The starting design was a 126-residue nanobody, modelled against an archaeal DUF7479 domain-containing protein.

Target sequence: MDAKFSDSVKELIGSRGLKLDDVIDVINTAESSKRKINDGSKNLAKKRIGEATIYAVYDNDGNVETAYSHRMVLGDLQKTTDEPDPTNWVCVSCNEKAVVGTVLMTYMGITRSGPAVVCEKCGDAWVEEYLAINTIAAAEGLFEKKKA

Starting design: QVQLVETGGGLVQPGGSLRLSCTASGFTSKIDNMRWVRQAPGKGLEWLSGINIDLNYPTYADSVKGRFTISRDNAKNTLYLQMNSLQPDDTAVYFCAADEPDEDDGFFFGGLETYWGQGTQVTVSS

Predicted structure:
Amino acid sequence: MDAKFSDSVKELIGSRGLKLDDVIDVINTAESSKRKINDGSKNLAKKRIGEATIYAVYDNDGNVETAYSHRMVLGDLQKTTDEPDPTNWVCVSCNEKAVVGTVLMTYMGITRSGPAVVCEKCGDAWVEEYLAINTIAAAEGLFEKKKA
Amino acid sequence: QVQLVETGGGLVQPGGSLRLSCTASGFTSKIDNMRWVRQAPGKGLEWLSGINIDLNYPTYADSVKGRFTISRDNAKNTLYLQMNSLQPDDTAVYFCAADEPDEDDGFFFGGLETYWGQGTQVTVSS
């Protein structure tokens, strides 16, 4: 797929310390593997590159809307609620509606639960931009400090 | 107050094995993770392995995956690190750490208290 970036999106991605080539790699990998979620108009893809999980949000024509990352490693699906909240996302590889769920997240040897958009069929999970940038970033900052 | 005491360090030849122990006292039900961290001479801290206690869920840094194994004996409040295939660059002071969240919900949140042991020296040399 030919990923397309406006000048404002390039600036946003750069301000987050991400490389355009890595975002392109995330998109190309997801398009070949179908490891992505889609809400009818846009895709959310992810790939672990180095010490970060990088996400790309792009429409069906390849226009990139945003990209972001977190350093936590996503692990096993813990569980969903008795009546898990549906999302507009569909797991493309499973053709299954994705829901809000809880997965393990690990950073620097500390493992705790965190919310994610999950596919109950394959167990895969995606973190939306708001959570990655605000909540996960704050937790990663706390875990990086050793008290004397 | 939580206290952690590491034992089992010493001198070992390259390719050898050691098992470190970390005995906890004053351990509260709020402690949810324990970790092994090392500091090589003149270097910063390097996390090696962690275990979520309630889930019995071990994790490893890439540098030690396959060589080191973390485990815990609940009855003795003791954390172990089995270290195999040791090489000279594994020479370091090895620390045990225990992590206590400010809130006991098992979820991401803003506060964390970490307790550290005094460390045990591991030297890998011919």

All structures and binding outcomes here were computed predictions, not laboratory measurements. Residues are numbered sequentially along each chain, without an antibody scheme.

The nanobody sat across the target's strands and turn from L104 to P115. In CDR1, D32 formed a salt bridge with target R112, while N33 and R35 hydrogen-bonded to the target backbone, as did N52 in CDR2. Binder W47 covered the turn at target M108 and G109, and CDR3 reached toward the helical residues A139 and F143 of the target. Each round mutated the best design so far, called the reference.

## Round 1: F107->D

CDR3 residue F107 had rested on target S113, G114 and P115. The predicted effect of F107->D on binding was favorable, and the variant became the reference.

D107 made no steady contact, and binder P101 left target R112. However, the backbone of binder G111 now bonded to that arginine, and binder L112 reached target K146. Aspartate, which prefers solvent, probably let the loop settle differently.

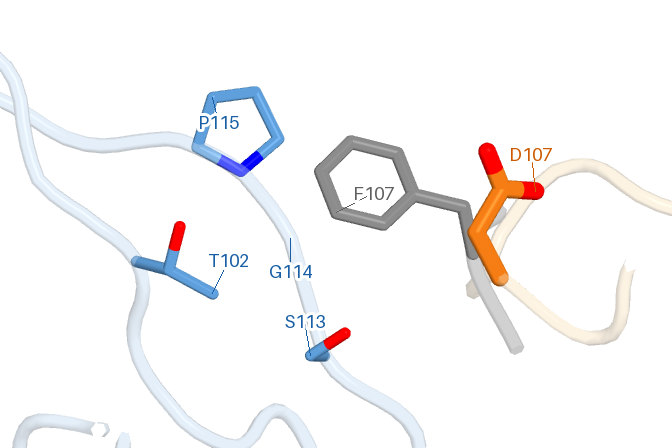
F107->D near target S113, G114 and P115, with the old side chain gray, the new one orange and target residues blue. The close-ups each come from a single predicted structure, whose polar contacts are dashed; the text counts only contacts that most of the models share.

## Round 2: G50->A, T59->S, L112->I

In CDR2, G50 had grazed target G109 and T59 had touched target T106. In CDR3, L112 had lain against target I110, F143 and K146. All told, the variant was predicted to bind far more weakly.

No reliable pose emerged. A methyl group at binder position 50 may have crowded the target's turn, but the three effects could not be separated.

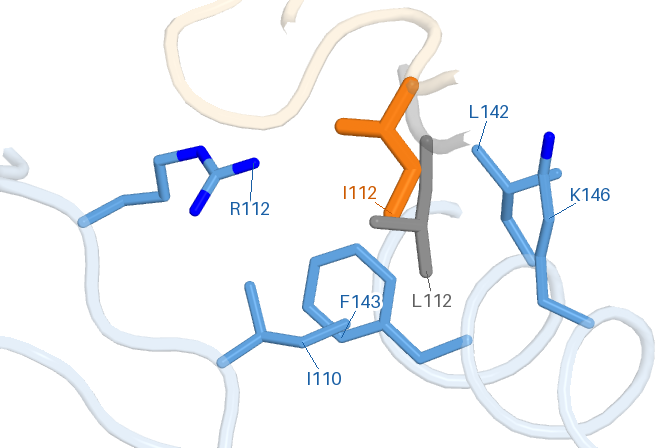
L112->I among target I110, R112, F143 and K146.

## Round 3: N33->S, N52->Q, D99->M

Binder N33 and N52 had both hydrogen-bonded to the backbone of target T111, while N33 and CDR3's D99 touched target I110. With all three replaced, the nanobody was expected to bind far less readily.

It could not be placed with confidence. Hydrogen bonds depend on reach, so shortening one asparagine and lengthening the other may have broken both.

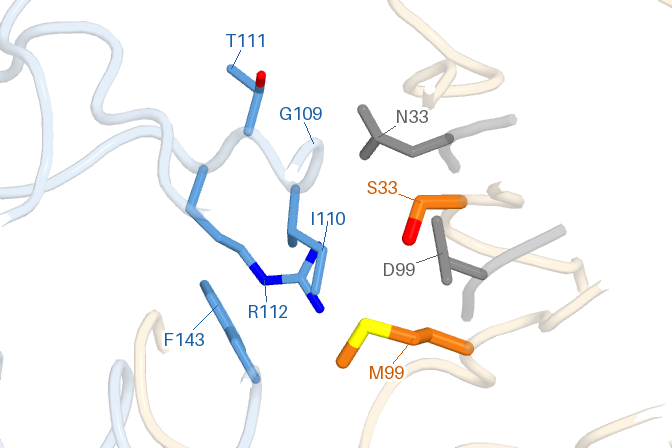
N33->S and D99->M near target I110, T111 and R112.

## Round 4: R35->H, L55->V, F108->L

Binder R35 had bonded to the backbone of target M108, CDR2's L55 had covered target L104, and CDR3's F108 now only brushed target R112 and S113. The computed verdict was a loss.

L108 nestled against target M72, M105, G114 and A139, and V55 retained its partner. H35 exchanged the backbone bond for one to target K147, while binder W47, F109 and W116 each lost a contact. These losses plausibly outweighed the leucine's closer fit.

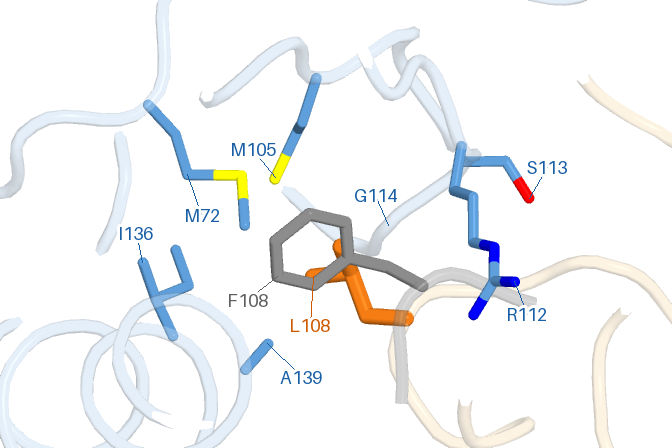
F108->L beside target M72, M105, G114 and A139.

## Round 5: T59->S

This mutation removed a methyl group from the binder threonine lying on target T106. Its predicted effect was essentially nil, and the reference stood.

S59 only skimmed target T106, G109 and T111, while framework L45 met target A148. The methyl seemed dispensable, which suggested that the other mutations drove the loss in round 2.

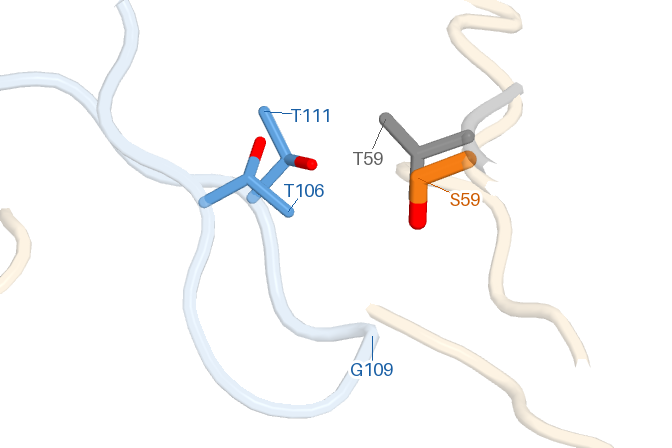
T59->S near target T106, G109 and T111.

## Round 6: N33->D, G111->A

Binder N33 had engaged target I110 and T111, and the G111 backbone in CDR3 had bonded to target R112. Overall, modelled binding was much weaker.

There was no dependable pose. Aspartate lacks asparagine's hydrogen-bond donor and is costly to bury, so it may have suited the target backbone poorly. The alanine could also have strained the loop.

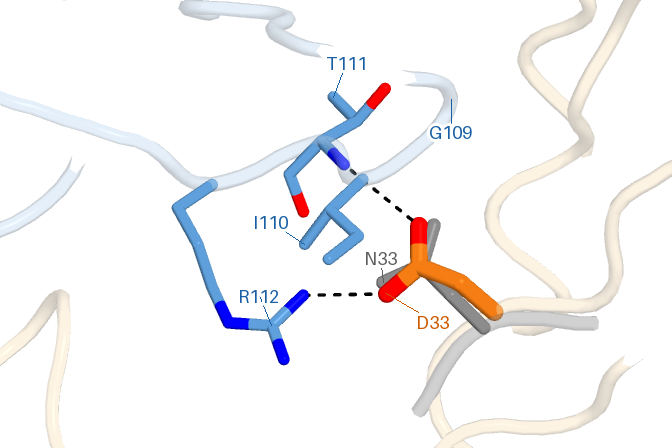
N33->D beside target I110 and T111.

## Round 7: F108->P, L112->I

Binder F108 had made glancing contact with target R112 and S113, while L112 had touched target I110, F143 and K146. So mutated, the nanobody was predicted to bind less readily.

P108 remained peripheral, I112 kept only target F143, and binder G111 lost its hydrogen bond. Isoleucine branches nearer the backbone than leucine and perhaps could not span the same surface, although proline may also have shifted the loop.

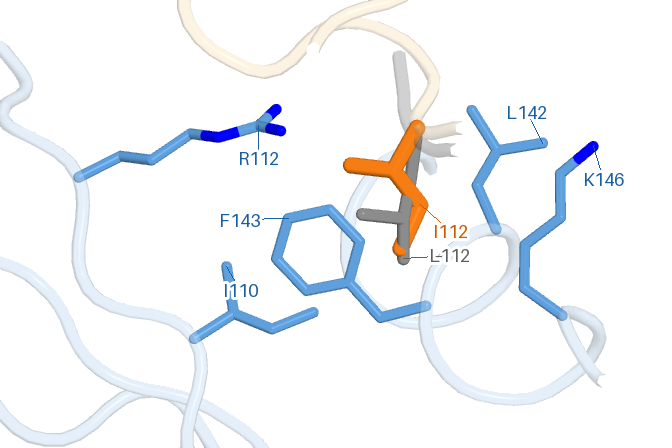
L112->I facing target I110, F143 and K146.

## Round 8: N33->I

Binder N33, which had touched target I110 and bonded to the backbone of target T111, was now changed alone. The prediction was a large loss.

No credible complex was obtained. Isoleucine's side chain cannot hydrogen-bond, and together with the serine and aspartate variants this suggested a need for asparagine's amide.

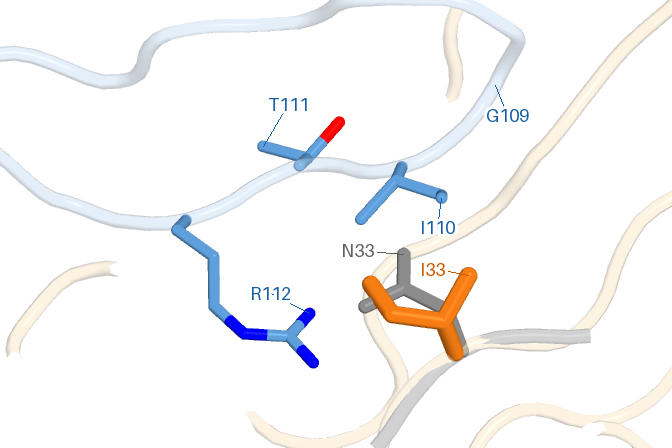
N33->I next to target I110 and T111.

## Round 9: N52->L, G106->Y

Binder N52 had bonded to the backbone of target T111, whereas G106 in CDR3 had no steady partner. The computed effect was about neutral, and neither mutation was kept.

L52 leaned on target T111, and Y106 found no lasting contact. The backbone bond to target R112 passed from binder G111 to F108. Packing at position 52 may have compensated for the lost hydrogen bond.

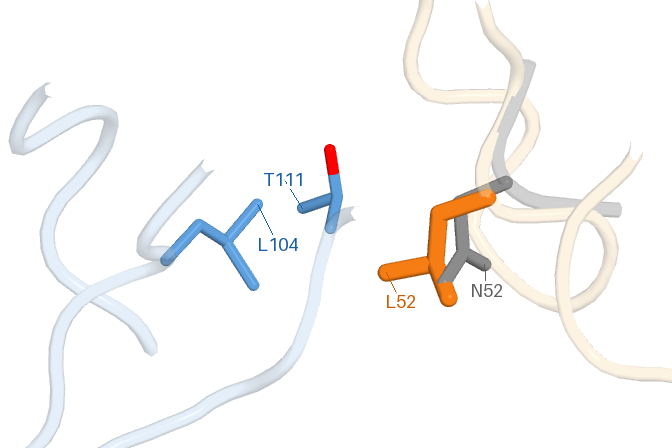
N52->L near target L104 and T111.

## Round 10: F109->Y

CDR3's F109 had lain along the target's helical residues T135, I136 and A139. All told, the tyrosine variant was predicted to bind more weakly.

Y109 retained only target T135, and binder L112 lost target I110, although binder F108 picked up target I136. The added hydroxyl probably suited this largely nonpolar patch poorly and displaced the ring.

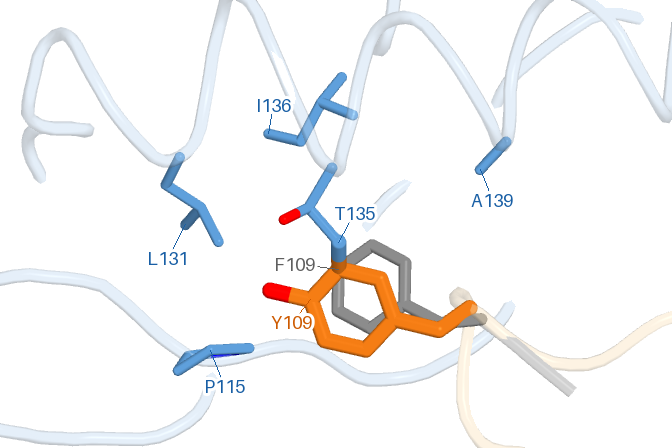
F109->Y against target T135, I136 and A139.

## Round 11: G50->L, F108->W, G111->R

Binder G50 had grazed target G109, F108 had brushed target R112 and S113, and G111 had bonded to target R112. With all three enlarged, the nanobody was expected to bind much less readily.

Its placement was too uncertain to read contacts from. Crowding at either former glycine was a plausible cause.

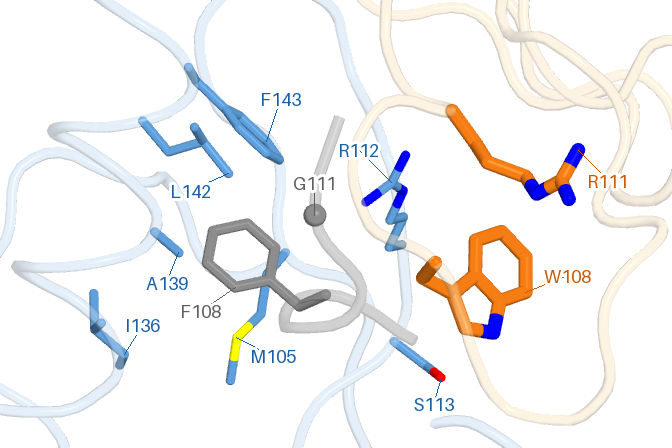
F108->W and G111->R near target R112, S113 and F143, with the variant laid onto the reference's pose.

## Round 12: F108->I, L112->F

Binder F108 had sat loosely by target R112 and S113, and L112 had touched target I110, F143 and K146. The computed verdict was a gain, and both mutations entered the reference.

I108 settled against target M72, M105, R112 and A139, and its backbone paired with that of target S113. F112 kept the leucine's contacts and added target R112. Binder G106 also bonded to target S113, although binder R35 and G111 lost their hydrogen bonds. Fuller hydrophobic packing probably outweighed these losses, but neither mutation could be credited alone.

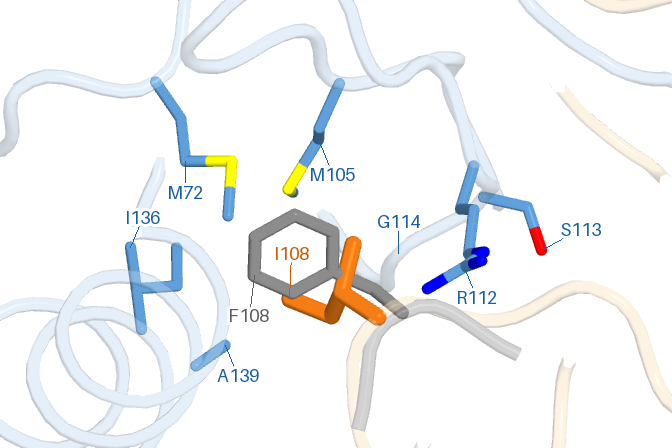
F108->I among target M72, M105, S113 and A139.

## Round 13: D32->S, R35->W, D107->N

Binder D32 had paired with target R112, R35 had lain over target G109 and I110, and D107 had scarcely touched the target. The predicted effect was strongly unfavorable.

S32 lost the salt bridge, while W35 and N107 kept similar contacts. Binder D99 left target I110 to pair with target R112, and binder I108 lost target A139. The new salt bridge apparently did not make up for the lost one or for the change at position 35.

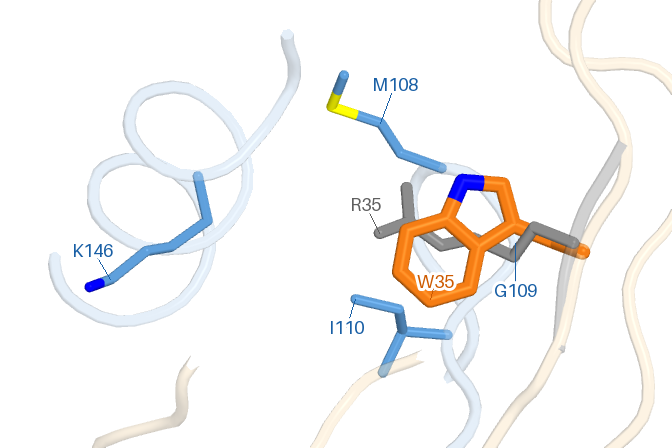
R35->W near target M108, G109 and I110.

## Round 14: G50->R, I108->L, F112->W

Binder G50 had bordered target G109, I108 had occupied the patch around target M105, and F112 had spanned target I110 and F143. Taken together, the mutations made modelled binding far weaker.

No trustworthy pose resulted. Leucine at 108 had been accommodated in round 4, so the bulky arginine or tryptophan was the likelier cause.

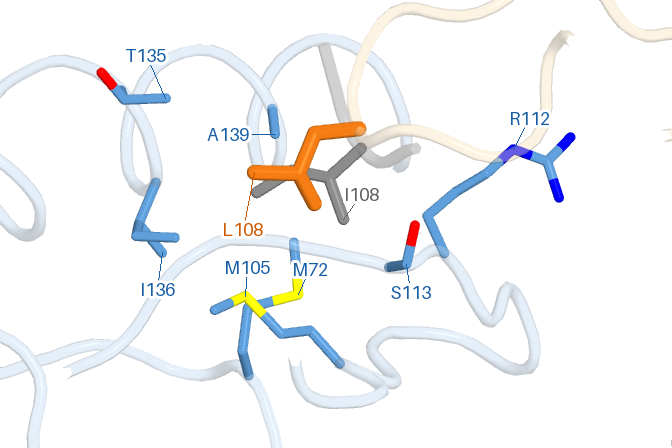
I108->L beside target M72, M105 and A139.

## Round 15: R35->Y

Binder R35 had covered target G109 and I110. With tyrosine there, the nanobody was predicted to bind far less readily.

Y35 touched target I110 and K147 but not G109. Binder L45 lost target K147 and A148, and binder D99 lost target I110. A rigid ring probably could not follow the turn as the flexible arginine had.

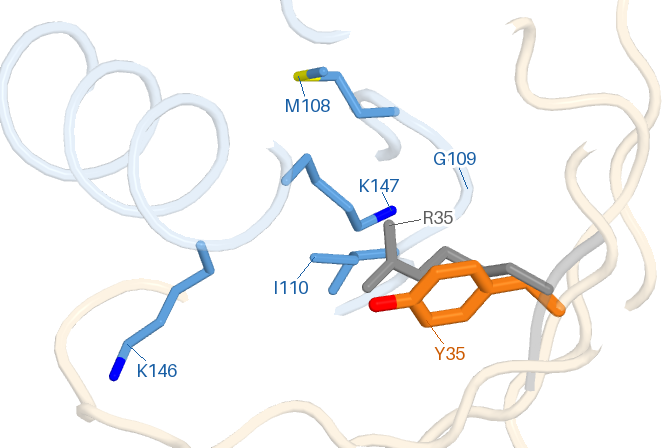
R35->Y among target G109, I110 and K147.

## Round 16: G50->H

Binder G50, in faint contact with target G109, was mutated alone. The computed verdict was a heavy loss.

The complex could not be modelled reliably. As the alanine, leucine and arginine variants had suggested, there seemed to be no room for a side chain against the target's turn.

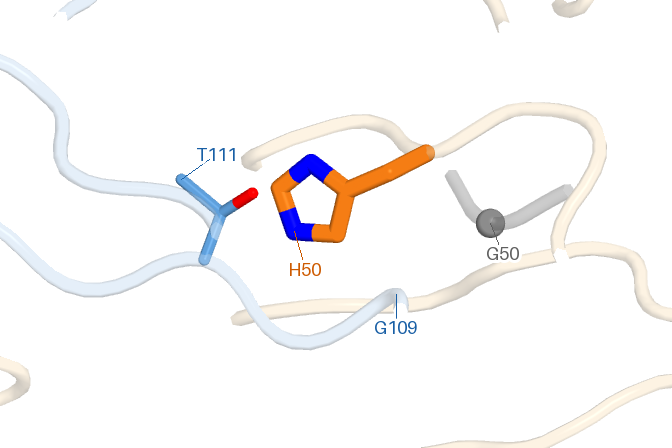
G50->H beside target G109 and T111.

## Round 17: G106->P, G110->S, T114->S

In CDR3, the G106 backbone had bonded to target S113, G110 had grazed target L142, and T114 had touched target K146. The predicted effect was favorable, and all three were carried forward.

P106 gave up those bonds and rested on target R112, while both serines made only light contact. Binder R35 regained its bond to target M108, binder Y57 bonded to the backbone of target D76, and binder F109 returned to target A139. Replacing two glycines may have stiffened the loop in a useful shape.

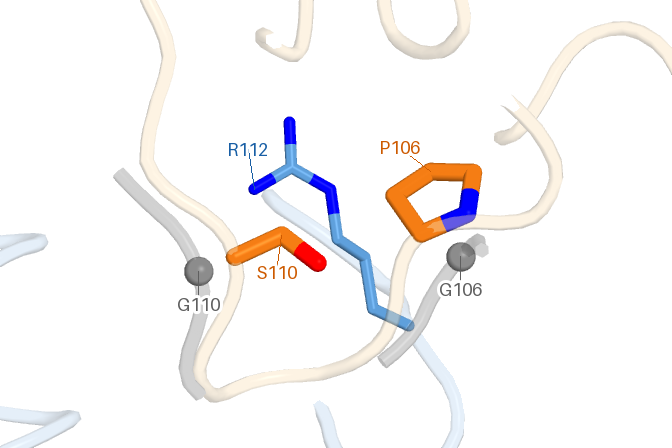
G106->P and G110->S near target R112.

## Round 18: R35->K, G50->A, T59->Q

Binder R35 had bonded to target M108, G50 had bordered target G109, and T59 had touched target T106. All told, this variant was predicted to bind far more weakly.

No convincing pose was found. The result fitted crowding at position 50, although the lysine and glutamine could also have contributed.

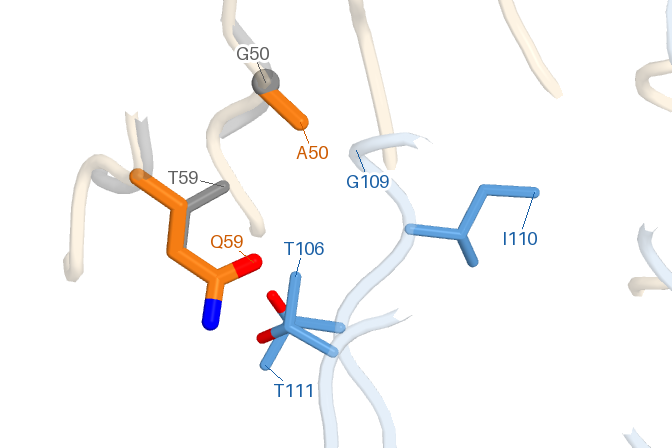
T59->Q and G50->A near target T106 and G109, with the variant laid onto the reference's pose.

## The final design

The best design came from round 17 and carried F107->D, F108->I, L112->F, G106->P, G110->S and T114->S. Its predicted binding was far better than that of the starting design, and its interface was modelled with confidence.

Final sequence: QVQLVETGGGLVQPGGSLRLSCTASGFTSKIDNMRWVRQAPGKGLEWLSGINIDLNYPTYADSVKGRFTISRDNAKNTLYLQMNSLQPDDTAVYFCAADEPDEDDPDIFSGFESYWGQGTQVTVSS

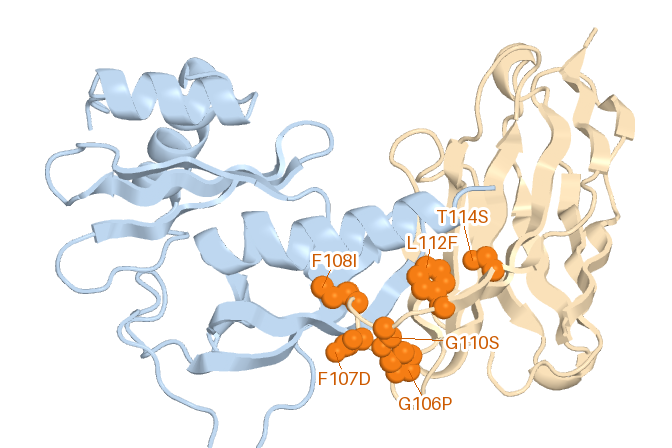
The final complex, with the target pale blue, the binder pale orange and side chains that differ from the start as orange spheres.

The predictions favored a binder that fitted closely around the target's M108 to T111 segment, with an asparagine amide at binder position 33, arginine at 35 and glycine at 50. The D32 salt bridge to target R112 also appeared worth keeping, although it was never tested alone. Binder positions 52 and 59 were more forgiving, accepting leucine and serine respectively.

The predicted gains all came from CDR3. The favored combination placed isoleucine at 108 against target M72, M105 and A139, phenylalanine at 109 along the helix, and another phenylalanine at 112 across target I110 and F143. Proline at 106 and a polar aspartate at 107 accompanied them. The predictions argued against any side chain at binder position 50, rings at 35, loss of the amide at 33, a hydroxyl on the ring at 109 and, less certainly, isoleucine at 112.